Biochemist: The target is the Holliday junction nuclease RuvC from Bacillales: MQLTNESTIMGIDASLTSTGVAITTFEQKIVILHTIKTNADTPIHKRIHFVYMELEKIIDENYVQLILCENNYTGGSKEVNWVIGIIFLIAANKGIEIKTYAPTSIKKAITGNGRASKKEIKPAIHKIYGELRTNEHVRDALAIIHCYFAKEEG

The starting design is a 65-residue minibinder: MKFFFDNPQFMLDLVIMAIEVLAEGFGPKGEFVEKAKKALKKFLEQYEKEISPEEAEKLKKLLAQ

Predicted complex (target, then binder):
């Protein structure tokens, strides 16, 4: 068995319309940045199903060993919560470890400020990962990954 | 250990919400819904003692549909 070296970590910024996906190595090197889009005119159950299938494909193709997402225990929208729910279903079905982080923890890890604004997140992400062609959702997914590494490092 | 959830109660709540929406749209016996229920059954077998009796019962009702 290849012990690879190809094993990765996935950060997911859950959104029914525009889920951000980032995948890095366990050395925090970017492998994939992707956005999963669905159309608001499509029935909700089909949009959720589409996001599930796309995430499952990406996970399989990249040998994802750890999934990271935001917990929004008390404040998440229904649409975000549905997507987080299917992420948990994928993890359960495939036996993949999942960890969640509070929004304030993620923002603090990225910027030093648990209440950082969107305008503060972008330059912080560029400082950590370099200048990248990204959107807000992909940057949020990268932020979740950085939070993991920041907590592991202490 | 097959999978590691740091907050099984929270995760169960969200899984139930997702399956309820899928069952509404595809039908409770739809192919994808049945696949999702199978995964949820595995979750319940592993974490039943770590979730509230109320949530465990809600889950069992969902699985019985």
């Amino acid at each position: 068995m290849q012990l690879t070296n190809e094993s990765t970590i996935m950060g997911i910024d859950a959104s029914l319309t525009s889920t951000g996906v980032a995948i890095t190595t366990f050395e925090q090197k970017i492998v994939i940045l992707h956005t999963i889009k669905t159309n608001a005119d499509t029935p909700i159950h089909k949009r959720i199903h589409f996001v599930y299938m796309e995430l499952e494909k990406i996970i399989d193709e990249n040998y994802v060993q750890l999934i990271l997402c935001e917990n929004n225990y008390t404040g998440g929208s229904k649409e975000v919560n549905w997507v987080i729910g299917i992420i948990f279903l994928i993890a359960a079905n495939k036996g993949i470890e999942i960890k969640t982080y509070a929004p304030t923890s993620i923002k603090k890890a990225i910027t030093g400020n648990g209440r950082a604004s969107k305008k503060e997140i972008k330059p912080a992400i560029h400082k950590i990962y370099g200048e990248l062609r990204t959107n807000e959702h992909v940057r949020d997914a990268l932020a979740i990954i950085h939070c993991y590494f920041a907590k592991e490092e202490g | 250990m097959k999978f590691f959830f740091d907050n099984p109660q929270f995760m169960l709540d969200l899984v139930i919400m997702a399956i309820e929406v899928l069952a509404e749209g595809f039908g409770p016996k739809g192919e994808f819904v049945e696949k999702a229920k199978k995964a949820l059954k595995k979750f319940l077998e592993q974490y039943e003692k770590e979730i509230s009796p109320e949530e465990a019962e809600k889950l069992k009702k969902l699985l019985a549909q």

How does it sit?

Structural biologist: All structures and binding outcomes here are computed predictions, not measurements. The binder's first helix lies across a largely hydrophobic target surface including I48, W82, F88 and L89. Its second helix reaches target Y52, E56 and N93, and its opening loop lies beside target E97 and I98. This design is our first template, the best so far, against which a candidate is judged.

Biochemist: What does V15->M do in the binder's first helix?

Structural biologist: V15 rests against target F88 and L89. The predicted effect is positive, and this candidate becomes the template. Methionine touches the same pair, so its longer, flexible chain may simply fit them more closely.

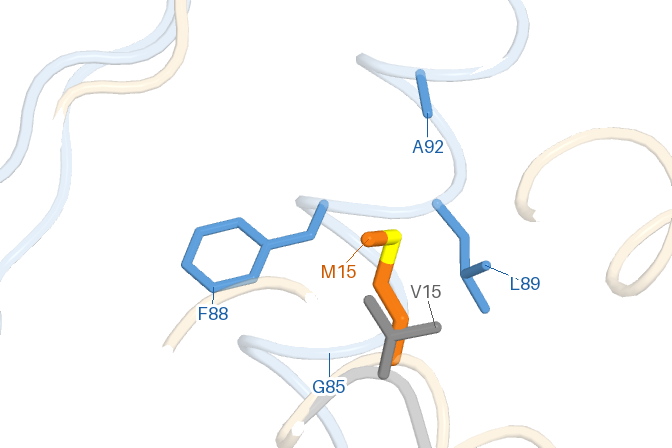
V15->M near target F88 and L89, with the old side chain gray, the new one orange and target residues blue. The close-ups each come from a single predicted structure, whose polar contacts are dashed; the text counts only contacts that most of the models share.

Biochemist: What about F4->N, M11->A, F26->E and A39->V together?

Structural biologist: Binder F4 contacts target E97 and I98, M11 meets F88 and I98, F26 covers H45, K46 and H49, and A39 touches L89 and N93. The predicted effect is strongly negative. E26 only grazes target H45, and A11 no longer reaches I98. Lost hydrophobic packing is a plausible cause, though no single substitution can be blamed.

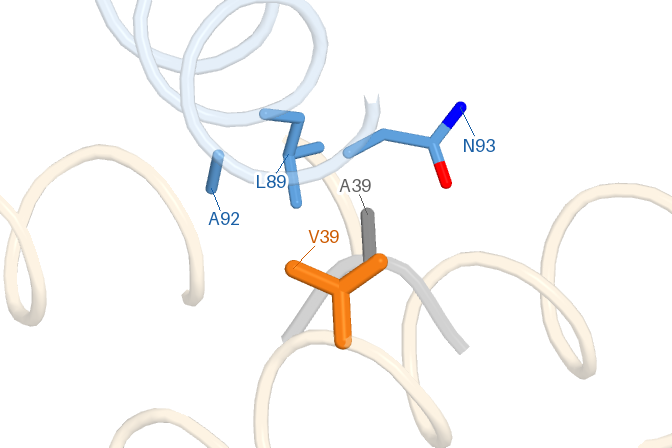
A39->V beside target L89, A92 and N93.

Biochemist: And F10->Y, early in the first helix?

Structural biologist: F10 lies against target Y73 and F88. The predicted effect is neutral, so the template stays. Tyrosine adds contact with target N71 and a hydrogen bond to the N72 backbone, perhaps offset by contacts lost from the binder's loop.

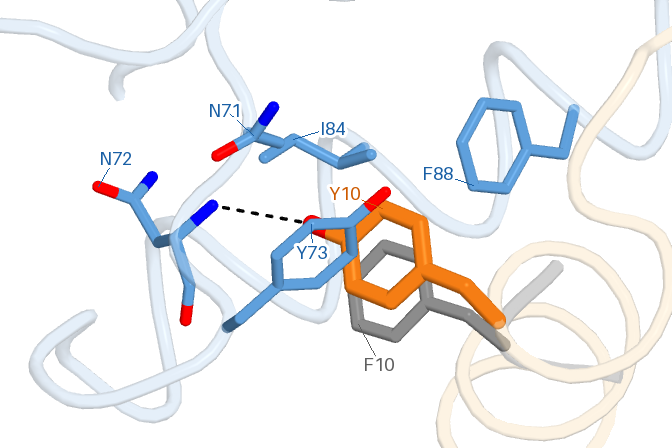
F10->Y among target N71, N72, Y73 and F88.

Biochemist: How does A39->I fare in the second helix?

Structural biologist: A39 touches target L89 and N93. The prediction is essentially unchanged. Isoleucine also reaches target A92, but binder D6 loses its hydrogen bonds to target T100, which may cancel the gain.

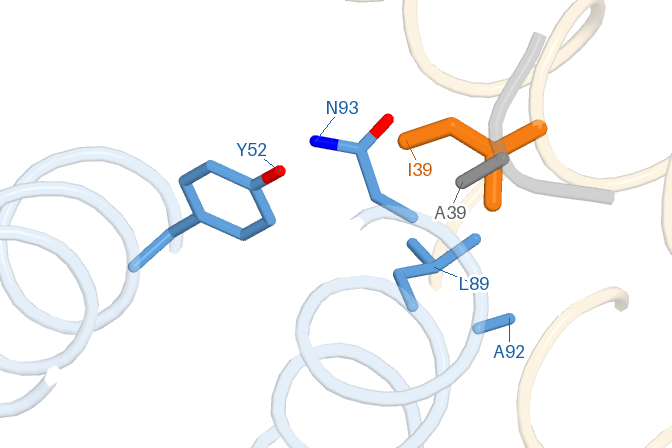
A39->I facing target L89, A92 and N93.

Biochemist: What happens with F4->V in the loop?

Structural biologist: F4 leans on target E97 and forms a backbone hydrogen bond with I98. The predicted effect is negligible. Valine retains the E97 contact without that bond, suggesting that neither ring nor bond is essential.

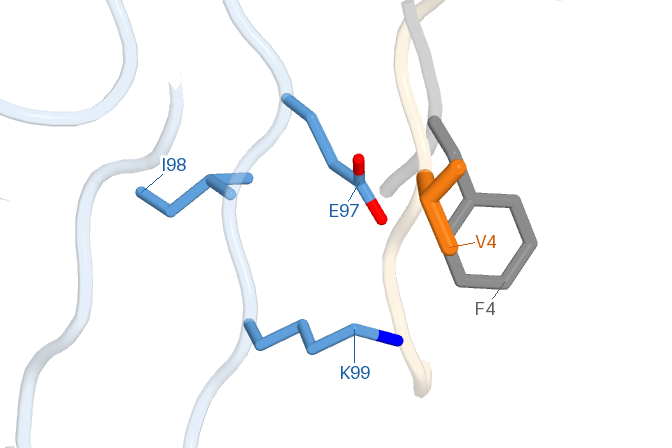
F4->V alongside target E97, I98 and K99.

Biochemist: And L14->S in the first helix?

Structural biologist: L14 sits against target N81, I84 and F88. This comes out neutral too. Serine keeps only F88, but binder F10 picks up target I84 and binder M17 picks up N81, so neighbours may compensate.

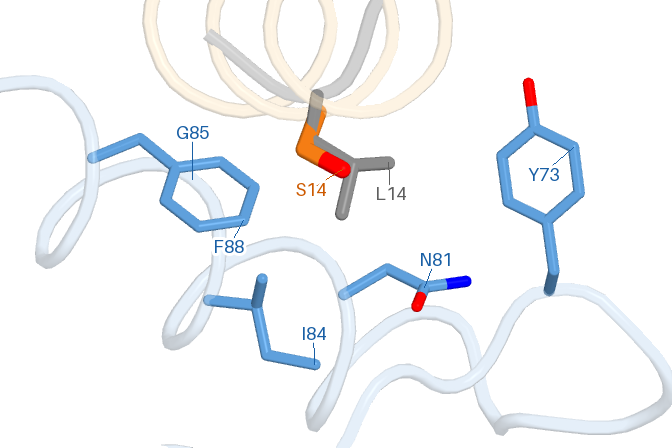
L14->S near target N81, I84 and F88.

Biochemist: Suppose a candidate combines F3->L, F4->D, D6->G and F26->E.

Structural biologist: In the loop, F3 touches target G95 and I96, F4 meets E97 and I98, and D6 hydrogen-bonds to T100. F26 covers target H45, K46 and H49. Here the prediction is sharply negative. L3 and D4 find contacts along the target strand, but G6 and E26 have no stable partner. Losing the aromatic ring at 26 may matter, although the loop changes could contribute.

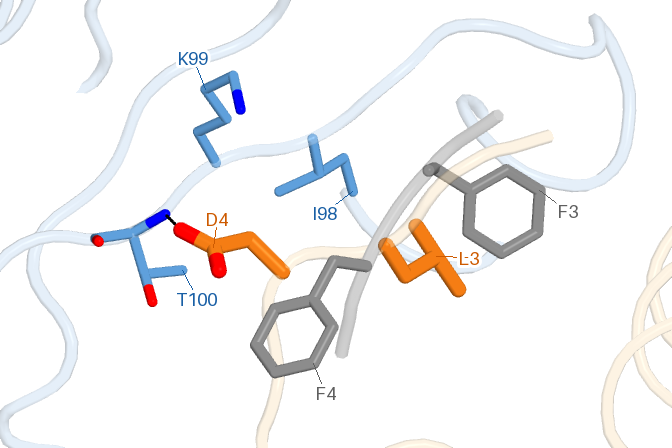
F4->D and F3->L near target I98, K99 and T100, with the old binder laid onto the new pose.

Biochemist: What does F10->W give?

Structural biologist: The template's F10 contacts target Y73 and F88. There is no appreciable predicted effect. Tryptophan additionally reaches target N71 and I84 while binder F4 loses its contacts, so the larger ring may just trade one interaction for another.

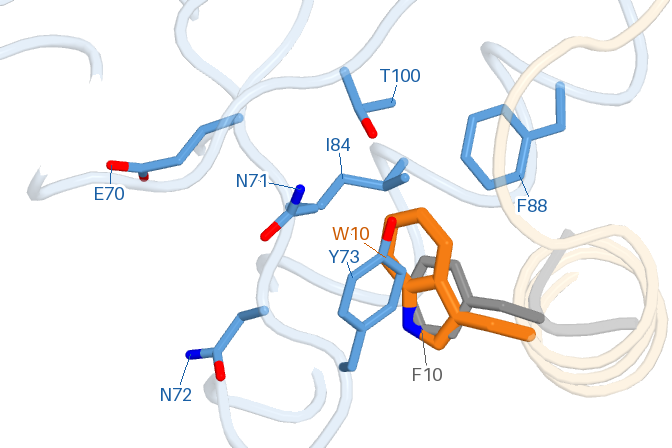
F10->W among target N71, Y73, I84 and F88.

Biochemist: How about F10->Y and A39->I with L40->A and F43->Q?

Structural biologist: F10 meets target Y73 and F88, and A39 meets L89 and N93. Further along the second helix, L40 and F43 only brush target L89 and A92, respectively. The predicted effect is positive, and all four enter the template. Y10 hydrogen-bonds to target N72, I39 spans L89, A92 and N93, and Q43 settles against A92, while A40 remains marginal. The first two were neutral alone, so the gain may come from the other two or from the combination.

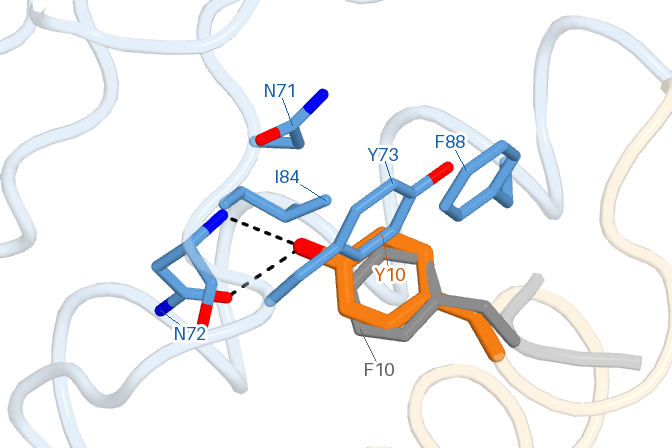
F10->Y beside target N71, N72, Y73 and F88.

Biochemist: And E55->T, in the binder's third helix?

Structural biologist: E55 makes no lasting contact with the target. The prediction is positive, and T55 joins the template. Threonine has no lasting contact either. Binder F3 regains target G95, but the contacts don't really explain the result.

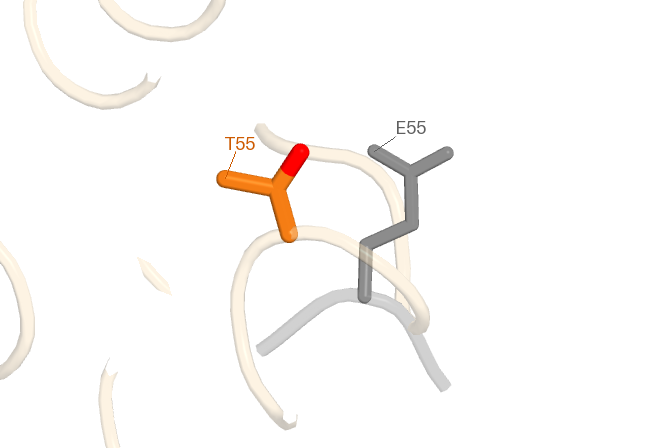
E55->T, with no target residue close enough to be drawn.

Biochemist: What follows from F5->Y, F32->L, I39->F and A40->Y?

Structural biologist: F5 nestles against target F88, I98 and T100, F32 against H49 and Y52, and I39 against L89, A92 and N93, while A40 skims L89. Together they have a large negative predicted effect. L32 keeps its partners, but Y5 touches only target E97, F39 only A92, and Y40 nothing consistently. The bulkier side chains may fit this surface poorly.

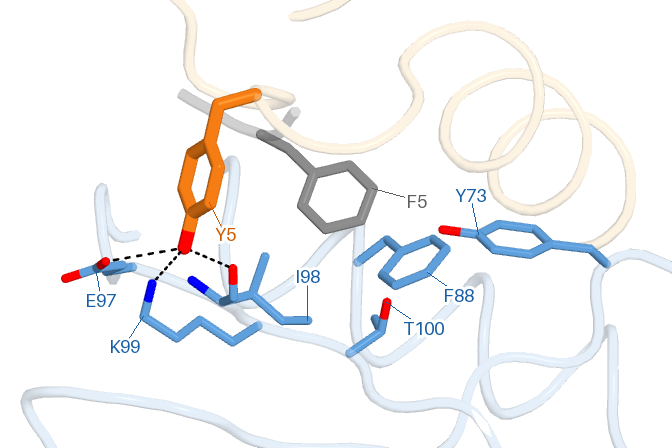
F5->Y near target F88, E97, I98 and T100.

Biochemist: And F32->N alone, in the second helix?

Structural biologist: F32 lies on target H49 and Y52. The predicted effect is neutral. Asparagine gives up Y52 but touches and hydrogen-bonds to H49, so a polar interaction can apparently stand in for the ring.

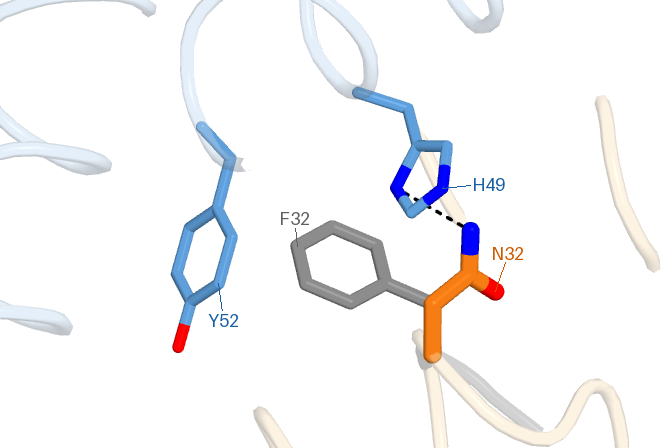
F32->N beside target H49 and Y52.

Biochemist: What of M15->L, G25->N, F26->E and I39->Y?

Structural biologist: M15 contacts target F88 and L89, G25 grazes H45, F26 covers H45, K46 and H49, and I39 spans L89, A92 and N93. The prediction turns strongly negative. L15 keeps both partners and N25 rests on target H45, but E26 disengages and Y39 holds only A92. Glutamate seems a poor replacement for the ring, even with target K46 nearby, though its effect is not isolated.

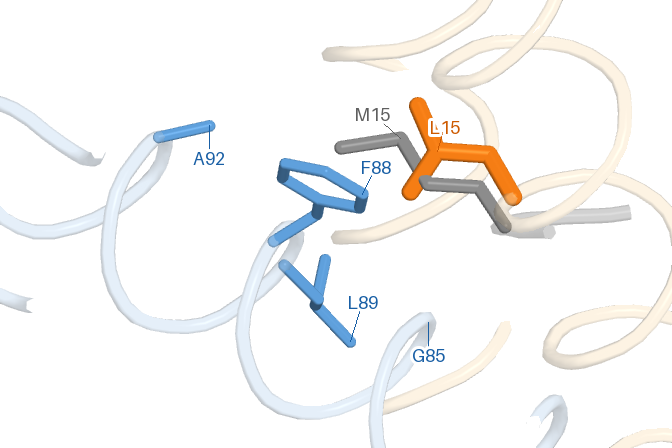
M15->L facing target F88 and L89.

Biochemist: Take Y10->S, L14->Y, M17->H and G25->Y, all in the first helix.

Structural biologist: Y10 contacts target N71, N72, Y73 and F88, L14 meets N81, I84 and F88, M17 touches N81, and G25 brushes H45. The predicted effect is heavily negative. S10 and Y14 hydrogen-bond to target N71, H17 bonds to W82, and Y25 reaches I44 and H45. However, the binder shifts, and its F3 loses target A91, A92 and I98. The new bonds probably cannot repay the disturbed packing.

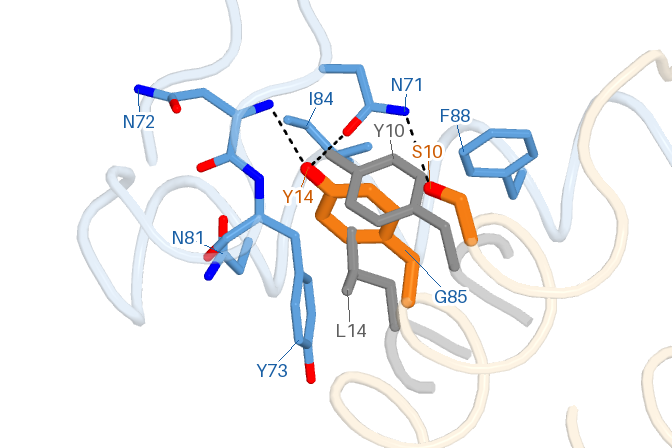
L14->Y and Y10->S among target N71, Y73, N81 and F88.

Biochemist: How do M11->F, M15->I, K35->N and A40->F fare?

Structural biologist: Both methionines touch target F88, and M15 also meets L89, which A40 skims. Binder K35 forms a salt bridge with target E56. A strongly negative effect is predicted. F11 and I15 keep those partners, but the salt bridge disappears, F40 finds no steady contact, and binder F3 loses target A91, A92 and G95. Either the lost charge pair or altered packing could be responsible.

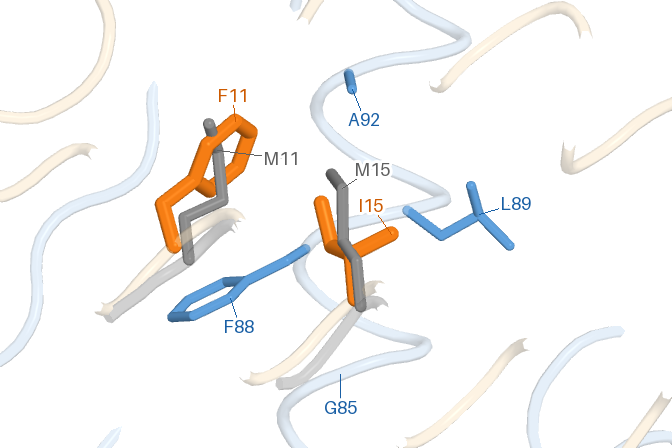
M15->I and M11->F near target F88 and L89.

Biochemist: What about Y10->Q by itself?

Structural biologist: Y10 lies against target N71, Y73 and F88 and hydrogen-bonds to N72. The prediction hardly moves. Glutamine bonds to target N71 and still touches Y73, while binder D13 gains a hydrogen bond to Y73. This target loop seems to accept several arrangements.

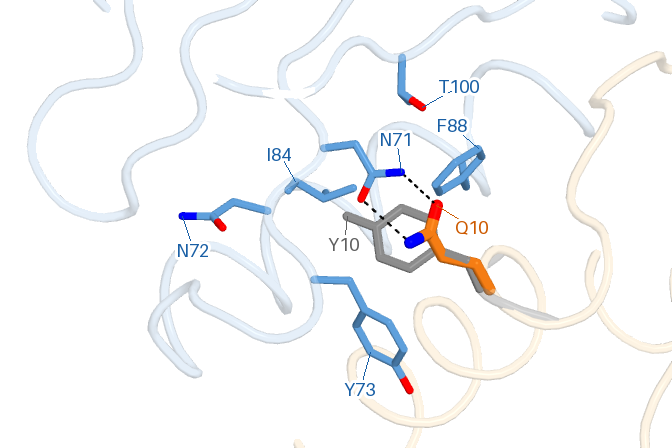
Y10->Q beside target N71, N72 and Y73.

Biochemist: And L14->K, M17->Q, A36->L and I39->V?

Structural biologist: L14 contacts target N81, I84 and F88, M17 meets N81, A36 touches L89, and I39 spans L89, A92 and N93. Overall, the predicted effect is neutral. K14 and V39 preserve those contacts, Q17 only grazes the target, and L36 adds target Y52. Lysine's hydrocarbon stem probably does some of leucine's work.

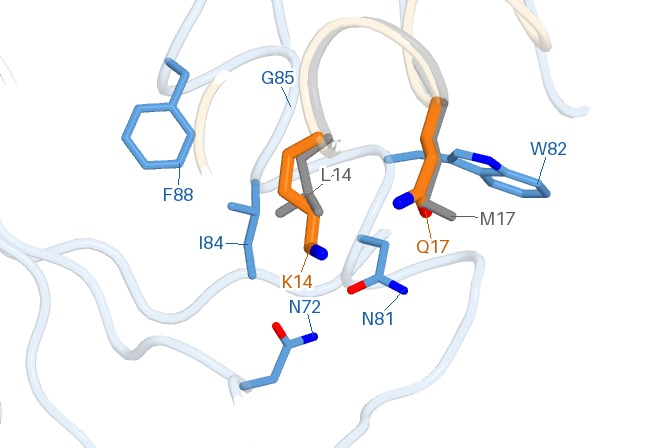
L14->K and M17->Q near target N81, W82, I84 and F88.

Biochemist: Which candidate ranks highest overall?

Structural biologist: The template carrying F10->Y, V15->M, A39->I, L40->A, F43->Q and E55->T: MKFFFDNPQYMLDLMIMAIEVLAEGFGPKGEFVEKAKKIAKKQLEQYEKEISPETAEKLKKLLAQ

Its predicted binding is far better than the starting design's, and its interface is modelled with confidence.

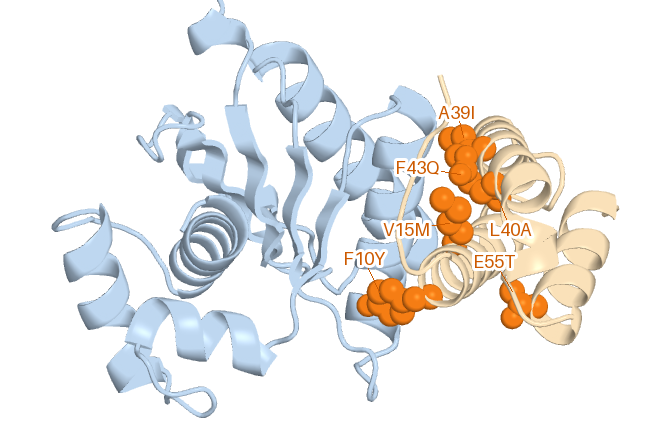
The whole final complex, with the target pale blue, the binder pale orange and side chains that differ from the start as orange spheres.

Biochemist: So what does this target want from a binder?

Structural biologist: The predictions favor hydrophobic cover for target F88 and L89, supplied by binder M11, L14 and M15, with methionine preferred to valine at 15. Binder A18, V21 and L22 continue that face, while F3 and F5 hold the loop against target I98. They also favor keeping aromatic F26 against target H45, K46 and H49, and positively charged K35 opposite target E56, although the evidence for both comes from combined substitutions.

A small or medium aliphatic residue suits binder position 39. Positions 4, 10, 14 and 32 tolerate variety, including polar side chains at the last three. The best candidate also has A40, Q43 and T55, for less certain reasons.

The combinations to avoid are those that put glutamate at 26, place aromatic rings at 39 or 40, or crowd the first helix with tyrosines at 14 and 25. Extra hydrogen bonds do not reliably improve predicted binding, especially when existing packing is lost along the way.